The target is a YbjN domain-containing protein from Sphingomonadales.

Target sequence: MKAAMVGILALAGASAASAQGVVPPRFNPRAPENSQILASFSYASVESVLSGIGARSQRAGQPGQPALLVSFPNNRKAVLMFGSCNADGSACKALSIQSYWTRIAHAPPQQTQAAIADFNRRYSFAKAFIAEDGRPALQRYLTADYGFVRGNLAVNLLVFANQAERFARDVLGPLEASGK

Starting binder: MKKDKKYHLIIKDKDGNSLLFSREIFEYLIKNGKSDEEIAKTLAEQIKFFFDGSDDYTIEGNLPKELLELIKKN

Co-folded model of the target and the binder:
């Protein structure tokens, strides 16, 4: 008999109250900071927005070419490629949100291209395509030549994560199954 | 490691997510004098992050076997 069993029962009452605060909302659409204008895409500015929507990120860029690996709250993955930067990688005026999937070798190429084209006809937020190496991809391109509104980037990232899930489930899933 | 400038890796998990370490990444790391150990640690950290620490992924591509073994050790 261990004291941990008695401690669990006593803590269960208090722990239930503590557990209520463990999962706070990540994105608050009414937060005043959503109206903040940020001057450019940078590690600091984009990481701040990603944190605010509950995404995890890791820096993976090179000097002069920043990039972020991203895991969205819905478990979709993306790479954020910074562009139109100063030579030192600062003051980037472009951000490309990109998700890639492995090639579906079993699916006929013409069927794959038709499904991609159908997705692009139905949805306008992001471009779906087959990369040069055969991988299906989804891309959204953003600009900040005159800055960006923090809340707008947050919404774009969340919409992209949702589109990536839709693309994987509704387009790539059936292609993988049919190519078997 | 300056044997082949056509190095690349493509990694896939069971959910179909894919990560590419392109030829340009390897050319940069080699040009800047990174040791095999440094390269392997960096890539292993990025793979671990991108795939949520899961070992349930596959690796394809062109990379010396010695470097692949170092990546797997990290």
């Amino acid at each position: 008999m261990k004291a941990a069993m008695v401690g669990i029962l006593a803590l269960a009452g208090a722990s239930a109250a503590s557990a209520q605060g463990v999962v706070p909302p990540r994105f608050n659409p009414r937060a005043p900071e959503n109206s903040q204008i940020l001057a450019s895409f940078s590690y600091a500015s984009v990481e701040s927005v990603l944190s605010g929507i509950g995404a995890r990120s890791q820096r993976a860029g090179q000097p002069g070419q920043p990039a972020l690996l991203v895991s969205f709250p819905n478990n979709r993955k993306a790479v954020l490629m910074f562009g139109s930067c100063n030579a030192d990688g600062s003051a980037c005026k472009a951000l490309s949100i990109q998700s890639y999937w492995t090639r579906i070798a079993h699916a006929p190429p013409q069927q794959t291209q038709a499904a991609i084209a159908d997705f692009n006809r139905r949805y306008s937020f992001a471009k779906a395509f087959i990369a040069e190496d055969g991988r299906p991809a989804l891309q959204r391109y953003l600009t900040a030549d005159y800055g960006f509104v923090r809340g707008n980037l947050a919404v774009n990232l969340l919409v992209f994560a949702n589109q990536a899930e839709r693309f994987a489930r509704d387009v790539l899933g059936p292609l993988e199954a049919s190519g078997k | 490691m300056k044997k082949d400038k056509k190095y690349h890796l493509i990694i896939k998990d069971k959910d179909g997510n894919s990560l590419l370490f392109s030829r340009e990444i390897f050319e940069y790391l080699i040009k800047n004098g990174k040791s095999d150990e440094e390269i392997a640690k960096t890539l292993a950290e990025q793979i671990k992050f991108f795939f949520d620490g899961s070992d349930d992924y596959t690796i394809e591509g062109n990379l010396p076997k010695e470097l692949l073994e170092l990546i797997k050790k990290n």

All structures and binding effects described here are computed predictions; none is a measurement.

## Step 1: Q46→K, F49→M

With Q46→K and F49→M in helix 2, predicted binding is weaker. Binder F49 lies against target R56, S57, Q58 and L69, whereas methionine keeps only Q58. K46 gives up packing on target A60 and L69 for hydrogen bonds to Q58 and R59, and the binder shifts. Flexible chains may cover this surface less well than a flat ring. The starting design remains the parent.

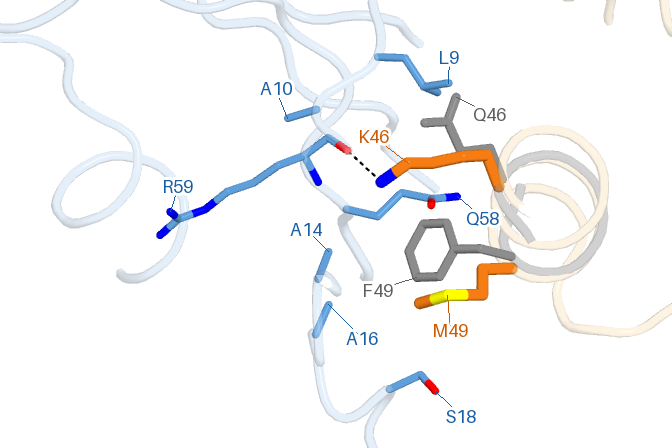
Q46→K and F49→M near target Q58 and R59, with the old binder overlaid on the new pose (old side chains gray, new orange, target residues blue). Only one of the repeated predictions is pictured each time, with dashes for its possible hydrogen bonds; only those that persist from model to model count as bonds in the text.

## Step 2: K12→A, G16→P

K12→A in strand 1 and G16→P in strand 2 give a design expected to be a much weaker binder. Alanine retains little of the lysine's contact with target T102. Proline, which has no backbone NH, touches target E176 but loses glycine's backbone hydrogen bond to T102. The pose moves, and binder S18 loses its backbone bond to target Y100. Broken strand pairing is the likely cost, and neither edit is kept.

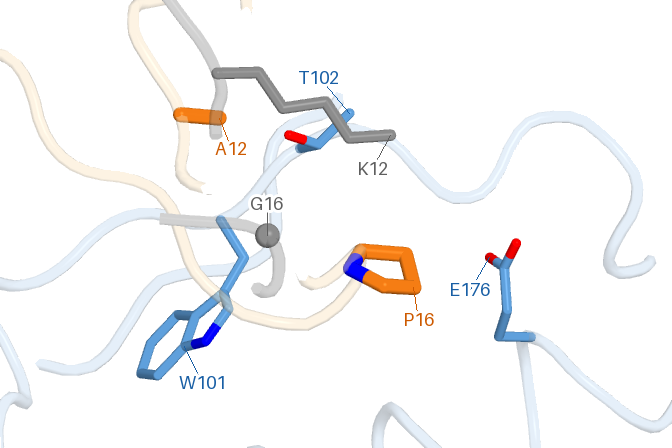
K12→A and G16→P with target W101, T102 and E176.

## Step 3: E45→T, F49→N

The helix 2 pair E45→T and F49→N is inferior by the score. Position 45 loses only a faint contact with target Q58. Small, polar N49 just grazes target R56 and Q58, and the binder repositions, again suggesting that the ring anchors this helix. The parent is unchanged.

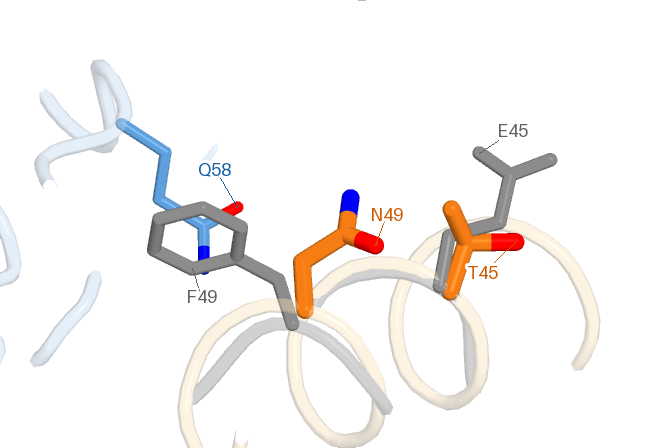
E45→T and F49→N beside target Q58, with the old binder overlaid on the new pose.

## Step 4: E24→S, I25→Y

Predicted binding is stronger with E24→S and I25→Y in helix 1. Y25 rests against target Q62, which isoleucine hardly reaches, and S24 brushes the same residue where glutamate has no lasting contact. A broad ring plausibly suits this loop, though either edit could supply the gain. This design becomes the parent.

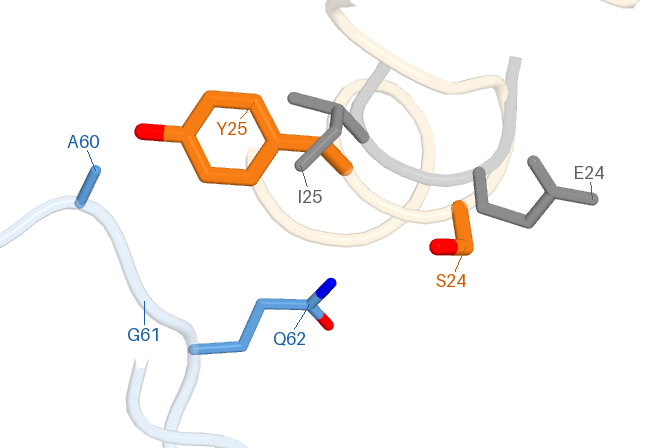
E24→S and I25→Y beside target A60, G61 and Q62.

## Step 5: D13→E, F50→M

Combining D13→E in strand 1 with F50→M in helix 2 weakens predicted binding. Methionine keeps the phenylalanine's partners, target L69 and K77, and the longer E13 forms a salt bridge to K77 and a backbone hydrogen bond to target T102. However, binder D52 loses its bridges to target R56 and K77, and binder S18 stops packing on target Y100. The new contacts apparently fail to compensate, so the parent stays.

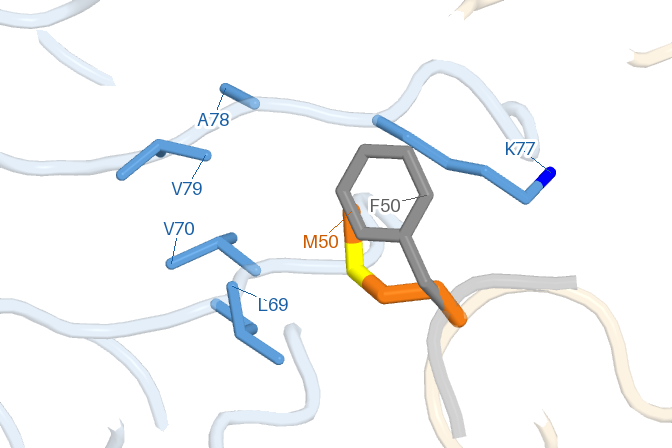
F50→M among target L69, V70, K77, A78 and V79.

## Step 6: L19→A, I30→E

L19→A in strand 2 with I30→E in helix 1 is far inferior by the score, and the complex cannot be placed reliably. Binder L19 only lightly touches target L69, V79 and R135, while I30 has no persistent target contact. Both edits remove hydrophobic bulk that may support the binder's own fold. They are discarded.

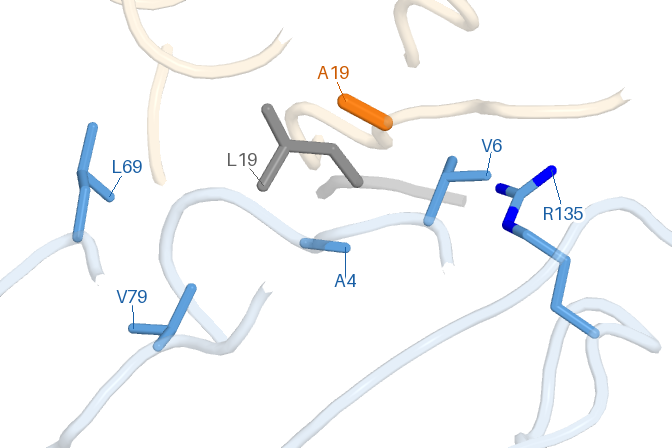
L19→A with target residues including L69, V79 and R135.

## Step 7: I10→D, G16→Y

The design with I10→D in strand 1 and G16→Y in strand 2 is expected to be a far weaker binder. Y16 preserves the backbone bond to target T102 and adds packing on E176. Position 10 trades faint contacts with target D133 and R135 for one with T102, and binder F49 loses its contact with target V70. These small changes explain little, although aspartate is generally poor in strands. The parent stands.

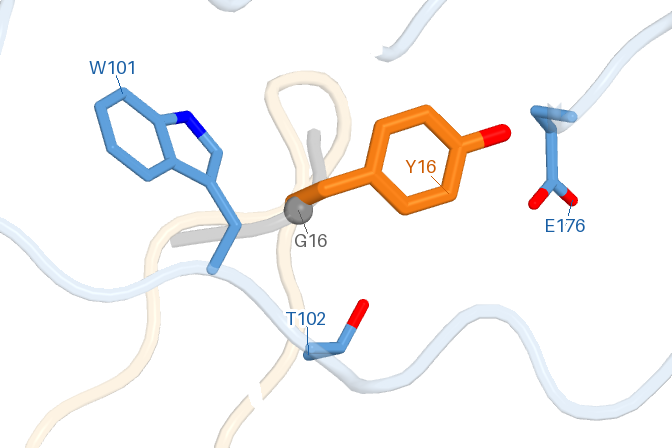
G16→Y beside target W101, T102 and E176.

## Step 8: E45→M, F49→W

Predicted binding is much weaker after E45→M and F49→W in helix 2, with no dependable binding arrangement. In the parent, E45 only skims target Q58, while F49 fits against target R56, S57, Q58, L69 and V70. Tryptophan may be too large for that site. Both edits are dropped.

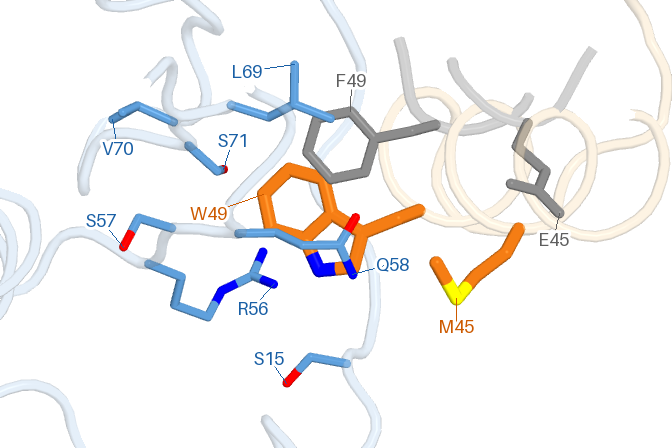
E45→M and F49→W near target R56, S57, Q58, L69, V70 and S71.

## Step 9: Y28→H, F49→Y

Y28→H in helix 1 and F49→Y in helix 2 leave the design far inferior by the score, and its position on the target is uncertain. Histidine offers a smaller, more polar ring where Y28 lies on target Q62 and P63. Tyrosine adds a hydroxyl to the closely surrounded F49 ring. Either could disturb packing, and the parent is retained.

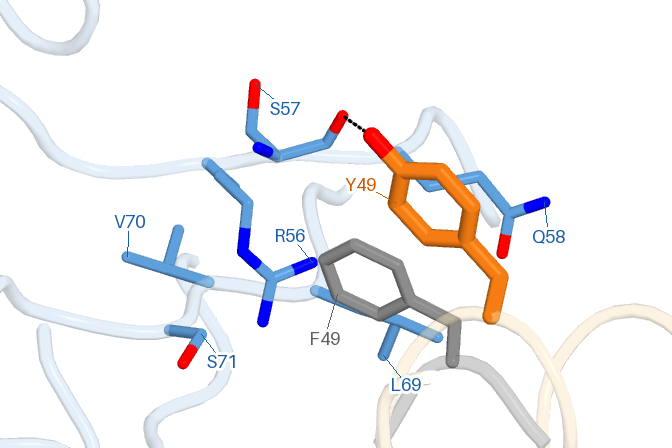
F49→Y among target R56, S57, Q58, L69, V70 and S71.

## Step 10: Q46→F, F49→Y

With Q46→F and F49→Y, the design is expected to be a much weaker binder and has no reliable pose. The two positions sit a turn apart on helix 2 and both touch target L69, with Q46 also meeting target A60. Enlarging both may crowd this patch. Neither edit carries forward.

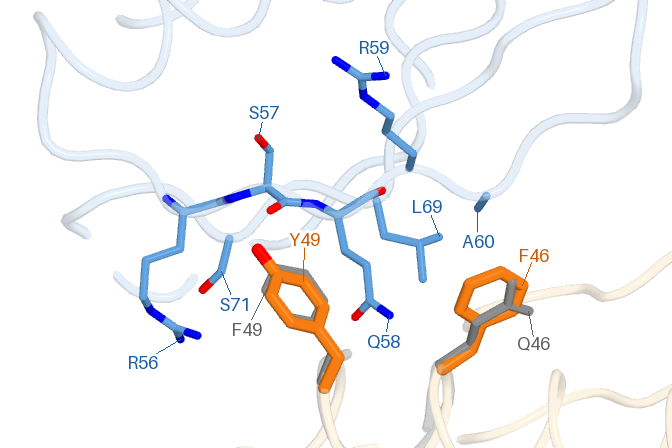
Q46→F and F49→Y with target residues including Q58, A60 and L69.

## Step 11: I10→Q, E45→D

I10→Q in strand 1 plus E45→D in helix 2 is inferior by the score. Q10 packs on target R135 more than isoleucine does, and D45 keeps the faint contact with target Q58, but binder F49 loses target V70. The contacts give no clear cause; both new residues tend to support their secondary structures less well. The parent holds.

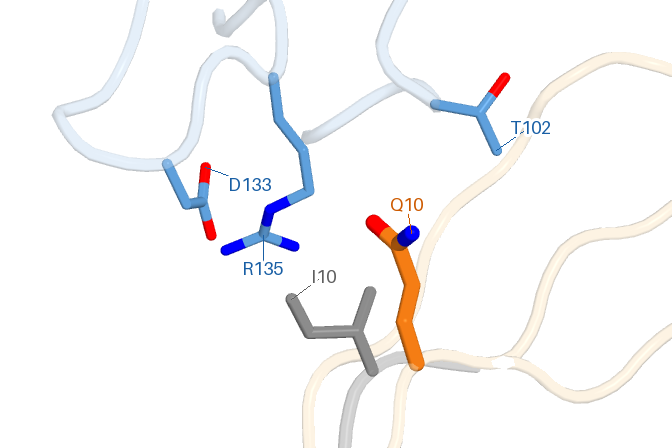
I10→Q near target T102, D133 and R135.

## Step 12: Y28→F, D52→N

Y28→F in helix 1 and D52→N in the loop after helix 2 make predicted binding far weaker. F28 still lies on target Q62 and P63. Neutral N52 replaces the salt bridges to target R56 and K77 with hydrogen bonds to R56 and N75. Losing the charge between two basic residues is the likelier cause, though the tyrosine hydroxyl could also matter. The edits are set aside.

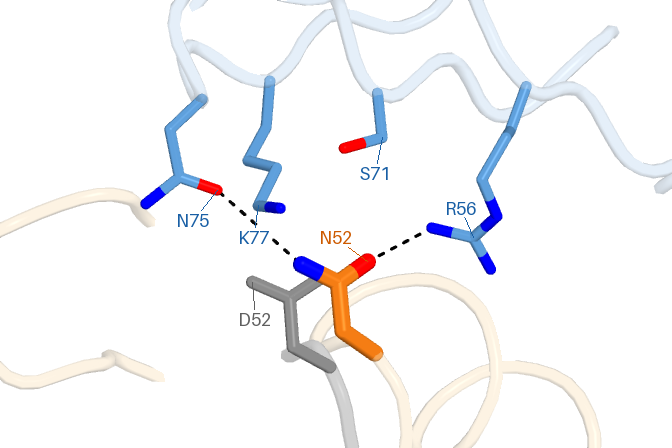
D52→N with target R56, S71, N75 and K77.

## Step 13: G16→N, S18→Q

The strand 2 edits G16→N and S18→Q are far inferior by the score, leaving no trustworthy pose. In the parent, G16 and S18 pair through their backbones with target T102 and Y100. The serine also nestles against target Y100, W101 and T102 and hydrogen-bonds to R135. Larger side chains may obstruct this close approach. The parent stays.

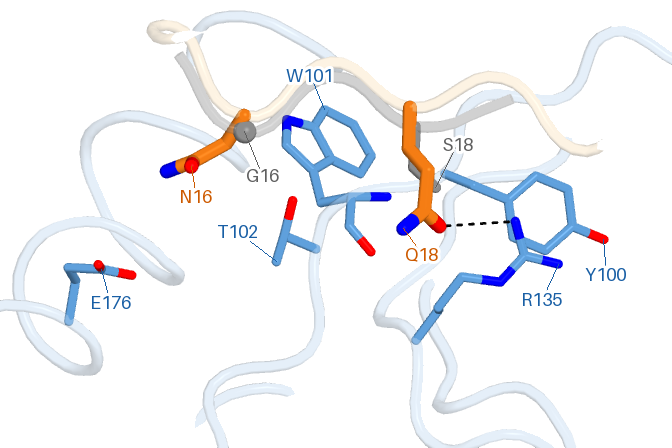
G16→N and S18→Q with target Y100, W101, T102, R135 and E176.

## Step 14: Y25→W, F49→Y

Predicted binding is much weaker with Y25→W in helix 1 and F49→Y in helix 2, and the docking is unresolved. Tryptophan enlarges the ring that meets target Q62. F49→Y has now fared this way with three different partners, suggesting that its hydroxyl fits poorly against the target strands, although it is never tested alone. Neither edit is adopted.

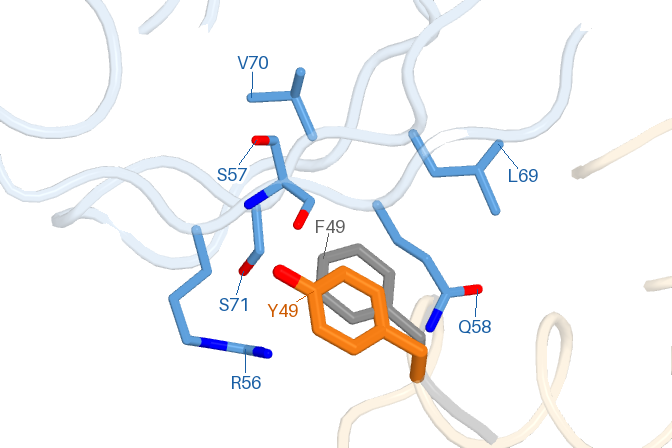
F49→Y near target R56, Q58, L69 and V70, with the variant overlaid on the earlier design's pose.

## Step 15: K12→S, Q46→L

K12→S in strand 1 and Q46→L in helix 2 yield a design expected to be a stronger binder. Serine keeps only a light touch on target T102. Leucine retains glutamine's partners, target A60 and L69, and plausibly suits their nonpolar side chains better. Binder L19 now packs on L69 too, and binder E60 in strand 3 forms a salt bridge with target R103. Credit cannot be split between the edits, and both enter the new parent.

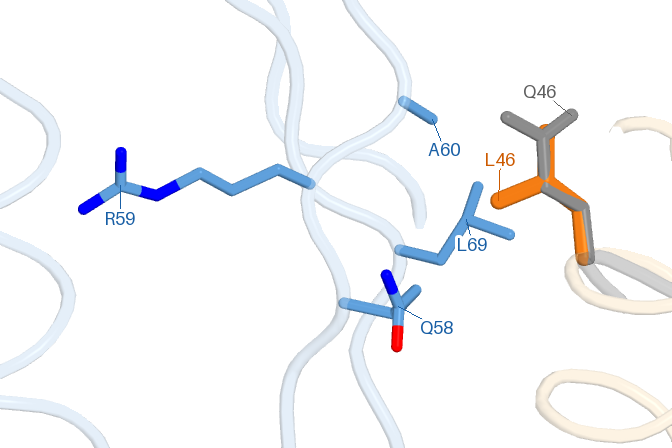
Q46→L against target Q58, R59, A60 and L69.

## Step 16: D4→N, L20→P

After D4→N in a loop and L20→P in strand 2, predicted binding is weaker. Position 4 stays clear of the target, and position 20 grazes target R135 both before and after. The contacts do not explain the loss, but proline may distort the strand that pairs with the target. The parent is kept.

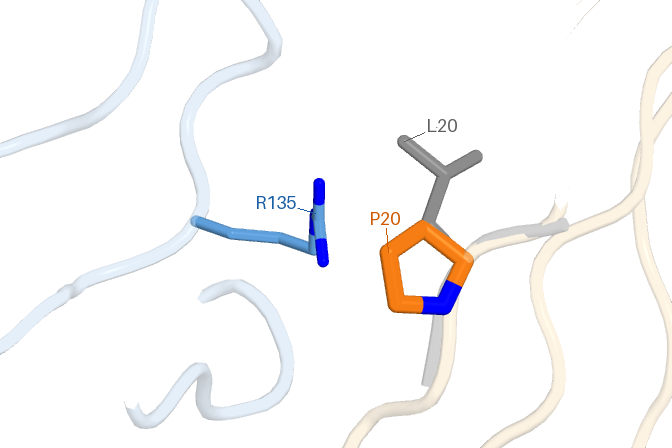
L20→P beside target R135.

## Final design

The best design comes from step 15 and carries K12→S, E24→S, I25→Y and Q46→L. Its predicted binding is far stronger than that of the start, and its interface is modelled with confidence.

Final binder: MKKDKKYHLIISDKDGNSLLFSRSYFEYLIKNGKSDEEIAKTLAELIKFFFDGSDDYTIEGNLPKELLELIKKN

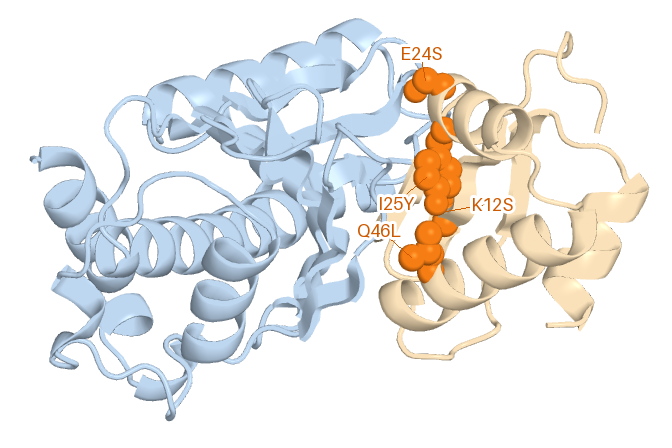
The final complex, with the target pale blue, the binder pale orange and side chains that differ from the start as orange spheres.

## What the predictions favor

Every step pairs two edits, so single-position preferences are inferences. The predictions favor an intact strand 2, with small G16 and S18 pairing with target T102 and Y100, and S18 reaching target R135. They favor nonpolar binder residues around target L69: L19, L46, F50 and especially F49, where every replacement accompanies weaker predicted binding.

Around this core, the favored design sets tyrosines at binder 25 and 28 by the target's Q62–P63 loop, an acidic D52 between target R56 and K77, and E60 opposite target R103. The changes to avoid are proline or added bulk in strand 2, resizing or adding polarity to F49, neutralizing D52, and stripping hydrophobic residues that may hold the binder's fold together.